Side-chain choices for a minibinder against release factor glutamine methyltransferase

The target is release factor glutamine methyltransferase from the grass family (Poaceae), possibly a single domain of it. The binding site spans helices, strands and loops, including the N-terminal stretch.

Target sequence: MVRKVEGFADGWWADLGTGSGAIAVAVARELGADGRVFAVDVSEVAVEVARLNVQRYGVQDKVEIRHGSWFEPLEDVKGKLMGVISNPPYIPTDDLPGLQPEVGWHEPKLALDGGKDGLEHLLHLCEGLSSVLKPGGFFVFETNGNKQSEFLVDLISAKWSSSFHNVEAVLDFAEIKRFVTGYCR

The starting binder, with 64 residues and two helices: SELEEEVERERKRALGILRIVLRRIVGGDDQEAALVAAARFLRPMYPDIREQRKARREEEERRQ

Folding the sequences together gives this model.
Amino acid sequence: MVRKVEGFADGWWADLGTGSGAIAVAVARELGADGRVFAVDVSEVAVEVARLNVQRYGVQDKVEIRHGSWFEPLEDVKGKLMGVISNPPYIPTDDLPGLQPEVGWHEPKLALDGGKDGLEHLLHLCEGLSSVLKPGGFFVFETNGNKQSEFLVDLISAKWSSSFHNVEAVLDFAEIKRFVTGYCR
Amino acid sequence: SELEEEVERERKRALGILRIVLRRIVGGDDQEAALVAAARFLRPMYPDIREQRKARREEEERRQ
């Protein structure tokens, strides 16, 4: 018999950028009776695939697939989520603030390669997270590796300490810092 | 092939996320069993490579 963690197992989760729905379906299979997953993707093709997988694996009572961008299709569950899973935009290492003193101006490169736009998306993601999560709610971001994870931990801990705590980088199976996790205050 | 390698990398990243998430949902000694079950479960959910390419082409055509 599988033991469930109270609060999270019966809590509501969001999966931003769900793709095939694989993570959402896998999570739903472990949730308790009141647990739910709201899985979001901007791609109509992804939404169609995810809905087929929800039906194929019999989790339609727990998983809802929604078409939309980021938190836009989650207004009705704002402030009610116990967990958020997300894959935010990359910030290329060469474009991190203060890391390239010898190169020229960075703004056009940052905007083109997900630098400035990636940082702006990250800032909006952090603001959105604090509004959709319940106090004690959990988040996990996927990153492109060690430097981005370390940067995000430092940034979130410095700029959003009033909103989040226990912000940490977490290793993948290859021992690369692939994830950033934290809790909403 | 490159596509098969990309699918396997995506699957491994999903498992990494699931290990993190399932530790919050599943208690105690059951966490490893839940992750093993998830690993078995994920393989058939990644669609056939040919179907992914077909769906992408159809999406692009609708944009025209």

None of these binders has been made or tested, so all structures and binding effects are predictions. Each candidate applies swaps to the running best, initially the starting binder, and is compared with it. Swaps carry forward only where stated.

1. With K12R, R13S and L18F, predicted binding is weaker. Binder R13 forms a salt bridge with target E142, which serine reduces to a hydrogen bond. Binder L18 rests on target I23 and A26, whereas phenylalanine meets A26, V27 and E30. Either change could be responsible, while position 12 only grazes target F173 before and after.

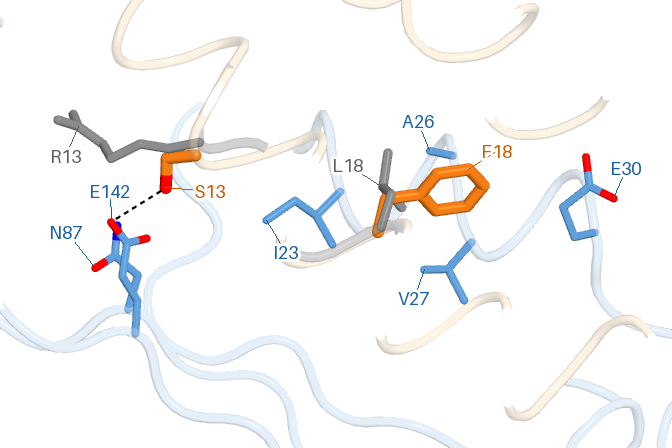
L18F and R13S near target I23, A26, V27, E30 and E142, with old side chains gray, new ones orange and target residues blue. Each close-up shows one of several predicted models, with close polar atoms joined by dashes; the discussion ignores those that don't recur across predictions.

2. G27E, Y46G and R62P leave predicted affinity about the same. The glutamate keeps the binder loop's backbone hydrogen bond to target R3 and adds packing along R3, K4 and V5. Glycine at 46 gives up target A22, and position 62 stays off the interface. Gains and losses may cancel, or each may be small.

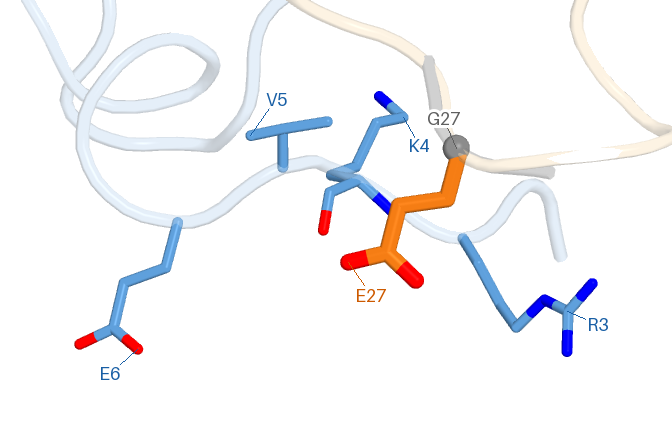
G27E beside target R3, K4, V5 and E6.

3. V26R with A34Y is predicted to diminish binding. The arginine gains a salt bridge to target E30 but loses valine's contact with target V2, and binder G27 and D30 both lose their hydrogen bonds to target R3. Position 34 remains peripheral. The new charge pair apparently cannot make up for a looser hold on the target's N-terminus.

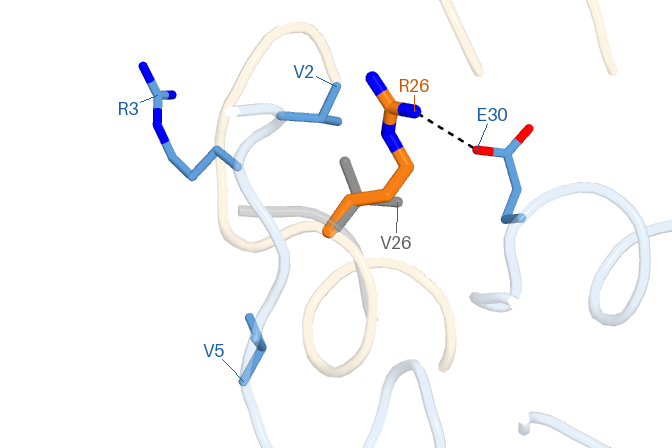
V26R with target V2, R3, V5 and E30.

4. Computed binding goes down sharply with R24I, I25W and M45T. Isoleucine cannot make binder R24's hydrogen bond to target Y183. Tryptophan adds target F8 and V27 to the neighbors of position 25 but may be too bulky there. Threonine keeps target A22 while losing methionine's reach to V25 and Y57. Any of these could contribute.

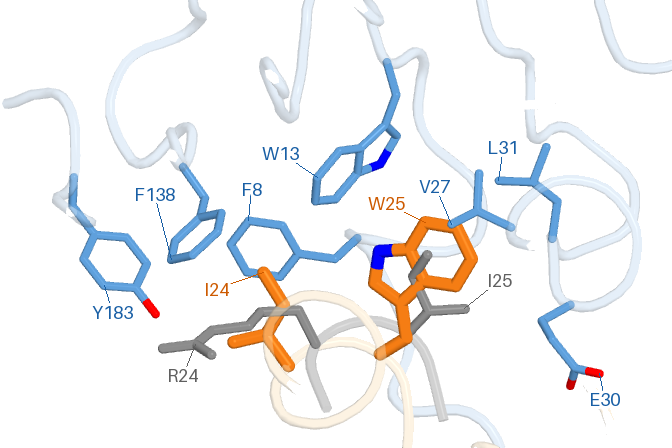
I25W and R24I among target F8, W13, V27, L31, F138 and Y183.

5. I17D and R19I make the modelled interaction much weaker. Originally, binder I17 lies against target I23 and F179, while binder R19 touches target F173 and hydrogen bonds to the L171 backbone. The variant cannot be placed reliably, so its contacts are unknown. A plausible cause is the cost of burying aspartate's charge among hydrophobic side chains.

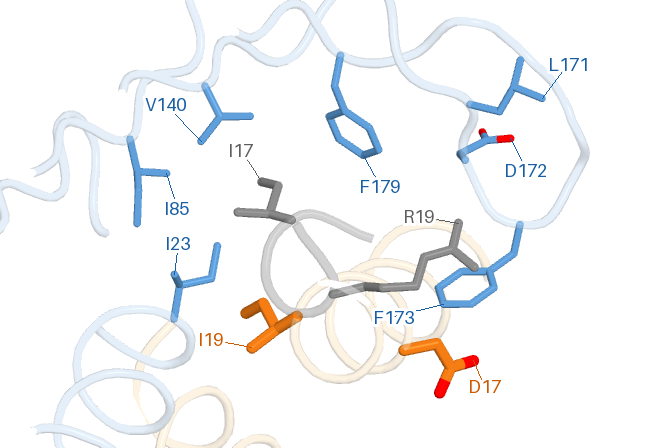
I17D and R19I laid onto the earlier design's pose, near target I23, L171, F173 and F179.

6. For L18D plus L42I, predicted affinity decreases greatly. Aspartate only skims target I23 and A26, where leucine sat snugly, and the binder shifts. Position 42 still meets target A22. That makes the short, charged side chain on a nonpolar helix face the likelier culprit.

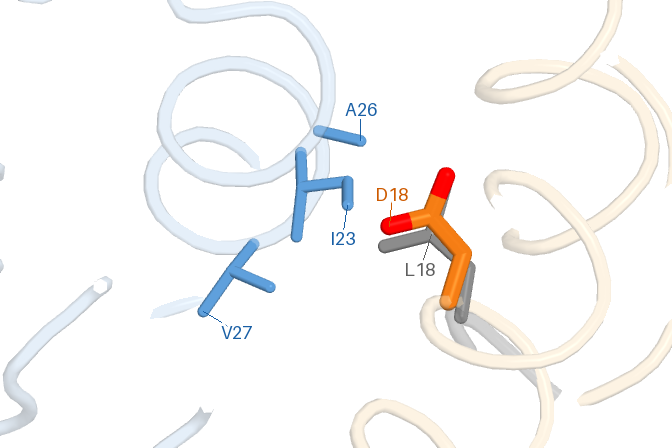
L18D facing target I23, A26 and V27.

7. G27H and D30Y produce no real change in computed binding. Histidine preserves the backbone bond to target R3, lies along R3, K4 and V5, and hydrogen bonds to the K4 backbone. Tyrosine trades aspartate's contact with target V2 and hydrogen bond to R3 for packing against M1 and R3. This looks like an even exchange.

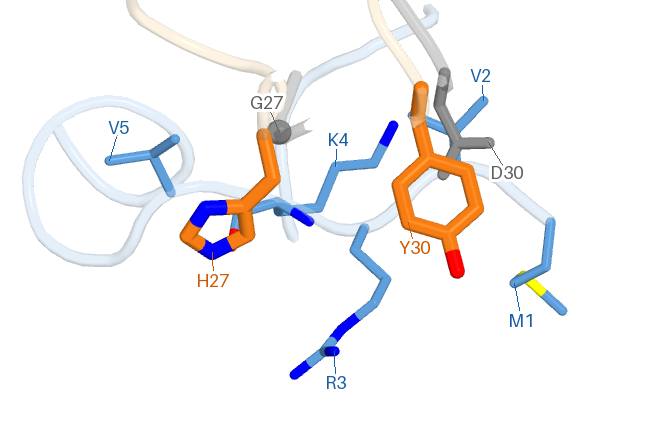
G27H and D30Y along target M1 through V5.

8. After E5R, G28P and M45L, the modelled interaction is about as strong as before. Binder positions 5 and 28 make no lasting contact with the target. Leucine at 45 retains target A22 and Y57 and exchanges V25 for N53, so it seems a workable substitute for methionine here.

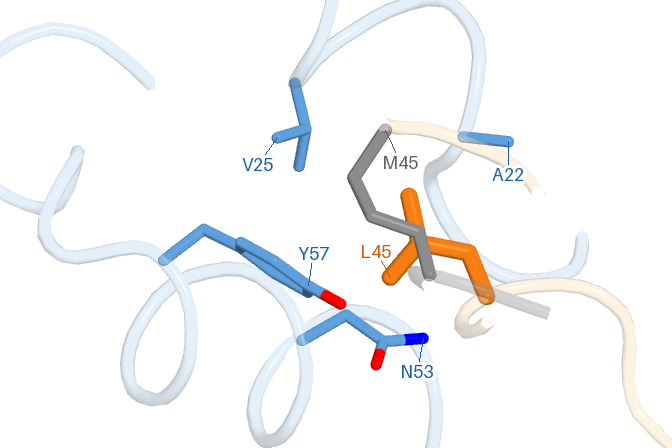
M45L near target A22, V25, N53 and Y57.

9. I17V with E59Y leaves predicted binding essentially level. Valine is one carbon smaller than isoleucine yet still reaches target I23 and F179, and position 59 is off the interface. Read alongside candidate 5, this suggests that hydrophobic character matters more than exact size at 17.

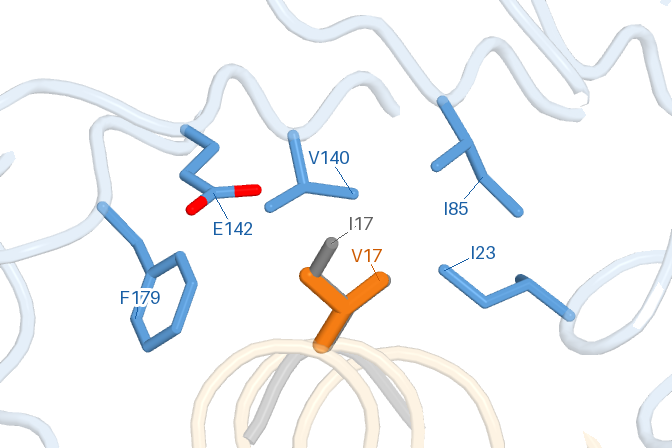
I17V among target I23, I85, V140 and F179.

10. Combining K12R, L18Y and M45L makes computed binding go down. Tyrosine moves from target I23 toward V27, the binder shifts, and position 45 leaves target A22, V25 and Y57 for N53. Since M45L is tolerated in candidate 8, an aromatic ring at 18 is a reasonable suspect, though both aromatic swaps there come with K12R.

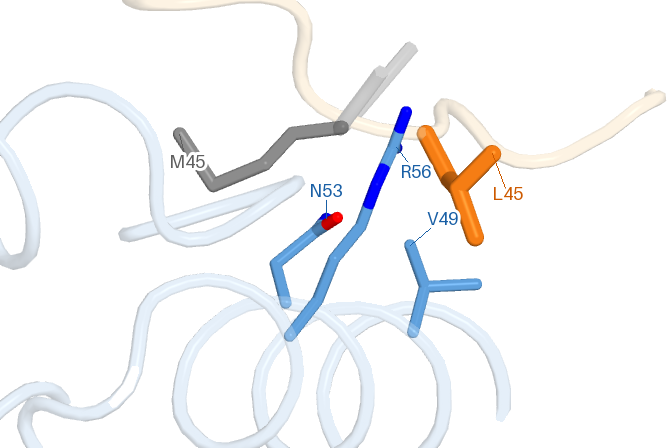
M45L near target V49, N53 and R56, with the old binder laid onto the new pose.

11. Predicted affinity holds steady with R13H and R19L. Histidine replaces the salt bridge to target E142 with hydrogen bonds and packing against E142 and R178, which may compensate. Leucine at 19 lets go of target L171 and F173, suggesting that those contacts are dispensable in this setting.

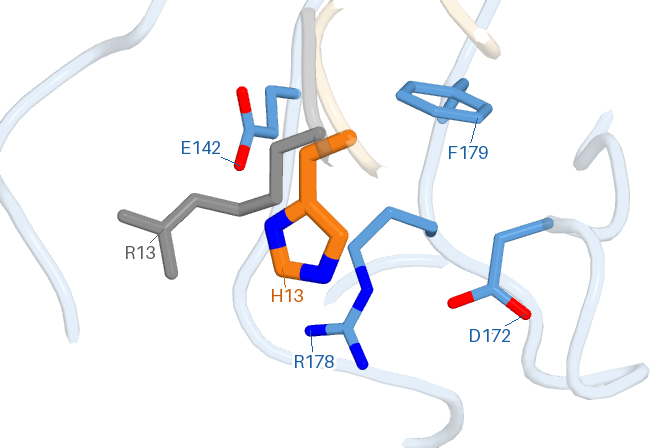
R13H beside target E142, D172, R178 and F179.

12. The modelled interaction gets weaker with I25V and V26W. Valine at 25 keeps the backbone bond to target V5 but no longer reaches W13 or E30. Tryptophan leaves target V2 for K4 and hydrogen bonds to E30, while binder D30 loses its bond to target R3. An underfilled pocket and a disturbed loop are both plausible causes.

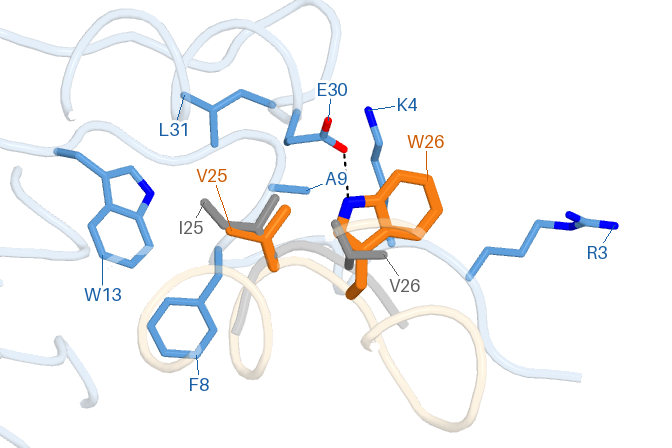
I25V and V26W with target K4, A9, W13, E30 and L31.

13. F41E and E59R have little effect on predicted binding. Binder F41 covers target V25, A26, R29 and Y57. Glutamate gives up the first two, keeps the others and forms a salt bridge with R29, which may repay the lost packing. Position 59 again makes no stable contact.

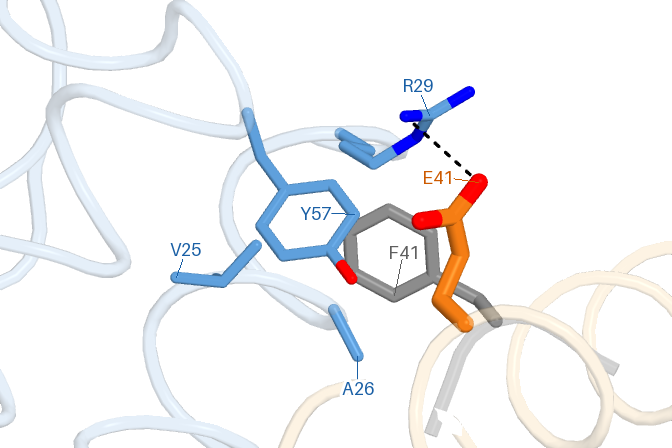
F41E facing target V25, A26, R29 and Y57.

14. With I20V and L35M, computed binding stays roughly where it is. Valine loses target V170 but remains against F138, V140 and F179, apparently enough coverage of these hydrophobic strands. Methionine at 35, like leucine, only brushes target F173.

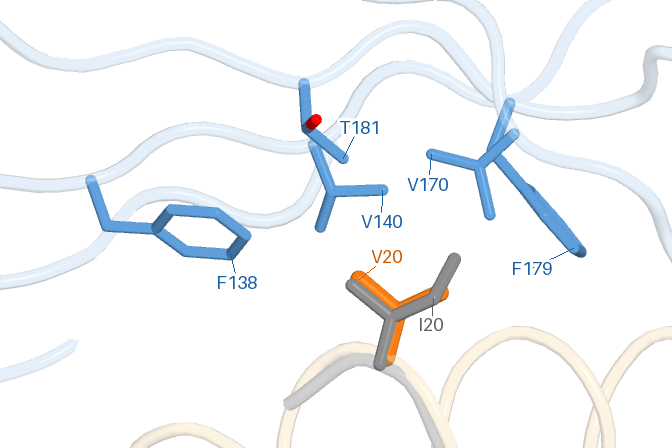
I20V against target F138, V140, V170 and F179.

15. L18M with R53Y is predicted to boost binding, and both swaps enter the running best. Unlike the arginine it replaces, tyrosine engages the target, lying against S20 and V49 and hydrogen bonding to the S20 backbone. Methionine trades target I23 for V27 while keeping A26, and binder I17 gains target I85 and V140. The new tyrosine contacts, methionine's flexibility or both could explain the gain.

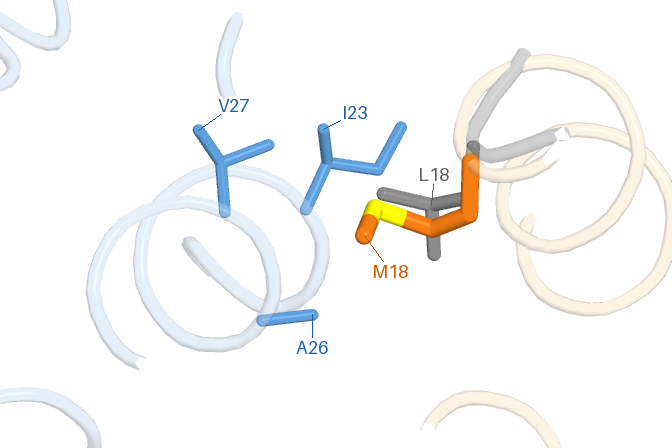
L18M beside target I23, A26 and V27.

16. V26I and F41Q make predicted binding far weaker. Isoleucine keeps target V2 and adds E30, but glutamine retains only target R29, losing V25, A26 and Y57. The binder shifts, and its I17 slips off target I85 and V140. Unlike glutamate in candidate 13, glutamine has no salt bridge to offset lost packing, which may matter, although V26I could also contribute.

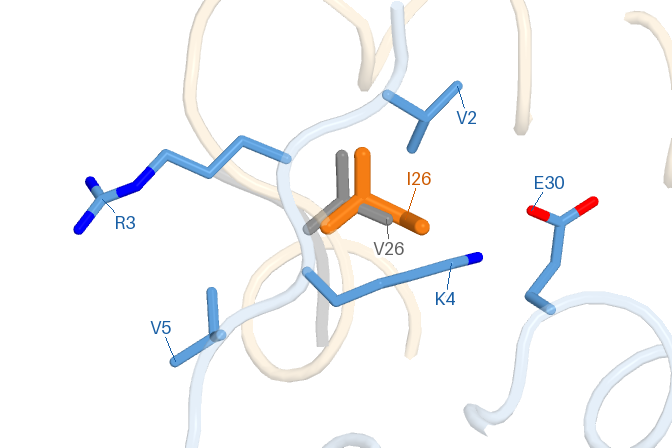
V26I near target V2, R3, K4, V5 and E30.

17. With A14G, I25L and L35W, predicted affinity increases, and all three swaps carry forward. Leucine keeps the backbone bond to target V5 and the contacts with A9, W13 and L31, exchanging polar E30 for aromatic F8. Tryptophan settles against target F173, which the old leucine hardly reached. Glycine largely gives up target I23. Better hydrophobic fit at 25 or 35 is the likely reason, though neither is isolated.

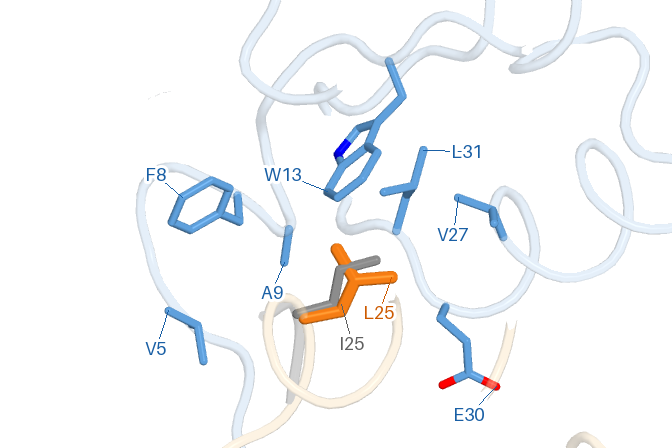
I25L among target V5, F8, A9, W13, E30 and L31.

18. R13L, D30W and Q52L are predicted to diminish binding greatly. Leucine at 13 loses the salt bridge to target E142 and a hydrogen bond to N87. Tryptophan abandons aspartate's hold on target V2 and R3. Leucine at 52 loses glutamine's hydrogen bond to target N53 and, with the binder displaced, meets G19, V45 and A46. Removing these polar anchors together probably unsettles the interface.

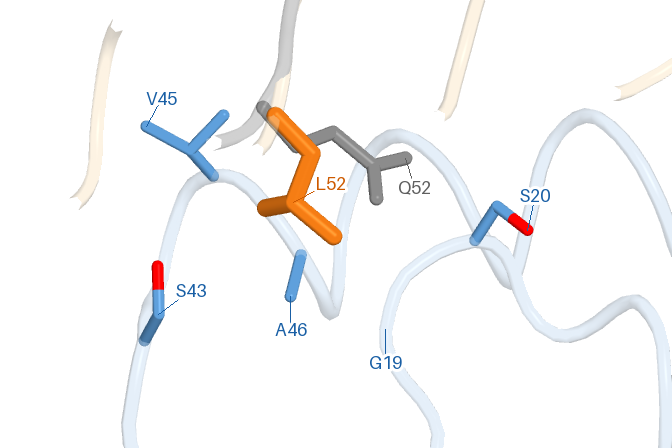
Q52L near target G19, V45 and A46, with the old binder laid onto the new pose.

The best design overall is candidate 17, which carries A14G, L18M, I25L, L35W and R53Y. Its predicted binding is much stronger than the starting binder's, and its interface is modelled with confidence.

Final sequence: SELEEEVERERKRGLGIMRIVLRRLVGGDDQEAAWVAAARFLRPMYPDIREQYKARREEEERRQ

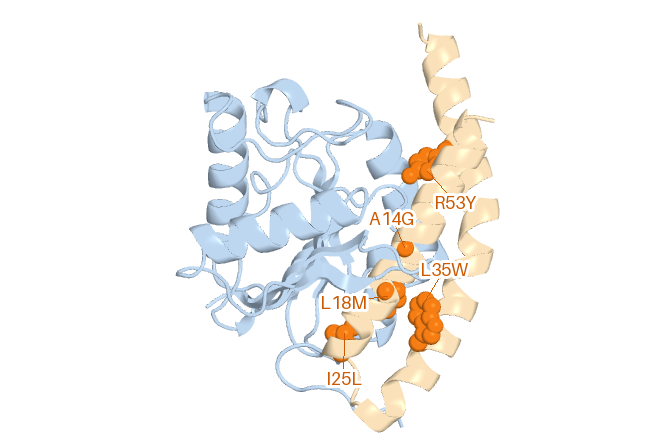
The final complex, with the target pale blue, the binder pale orange and side chains that differ from the start as orange spheres.

The predictions favor a hydrophobic face on the binder's first helix, with positions 17, 20 and 21 covering target W13, I23, I85, F138, V140 and F179. Valine is tolerated at 17 or 20. The favored design has methionine at 18 against target A26 and V27, and leucine at 25 beside target F8 and W13. On the second helix, it places binder W35 on target F173, binder F41 across target V25, A26, R29 and Y57, and binder Y53 against target S20 and V49.

Around that core, the predictions favor polar anchors: arginine or histidine at 13 for target E142, arginine at 24 for target Y183, and binder backbone hydrogen bonds from positions 25 and 27 to target V5 and R3. Because swaps come in groups, the cautions are inferences. They argue against aspartate at 17 or 18, aromatic rings at 18, valine or tryptophan at 25, replacing binder V26, giving up binder F41's packing without compensation, and exchanging several polar anchors for hydrophobic side chains at once.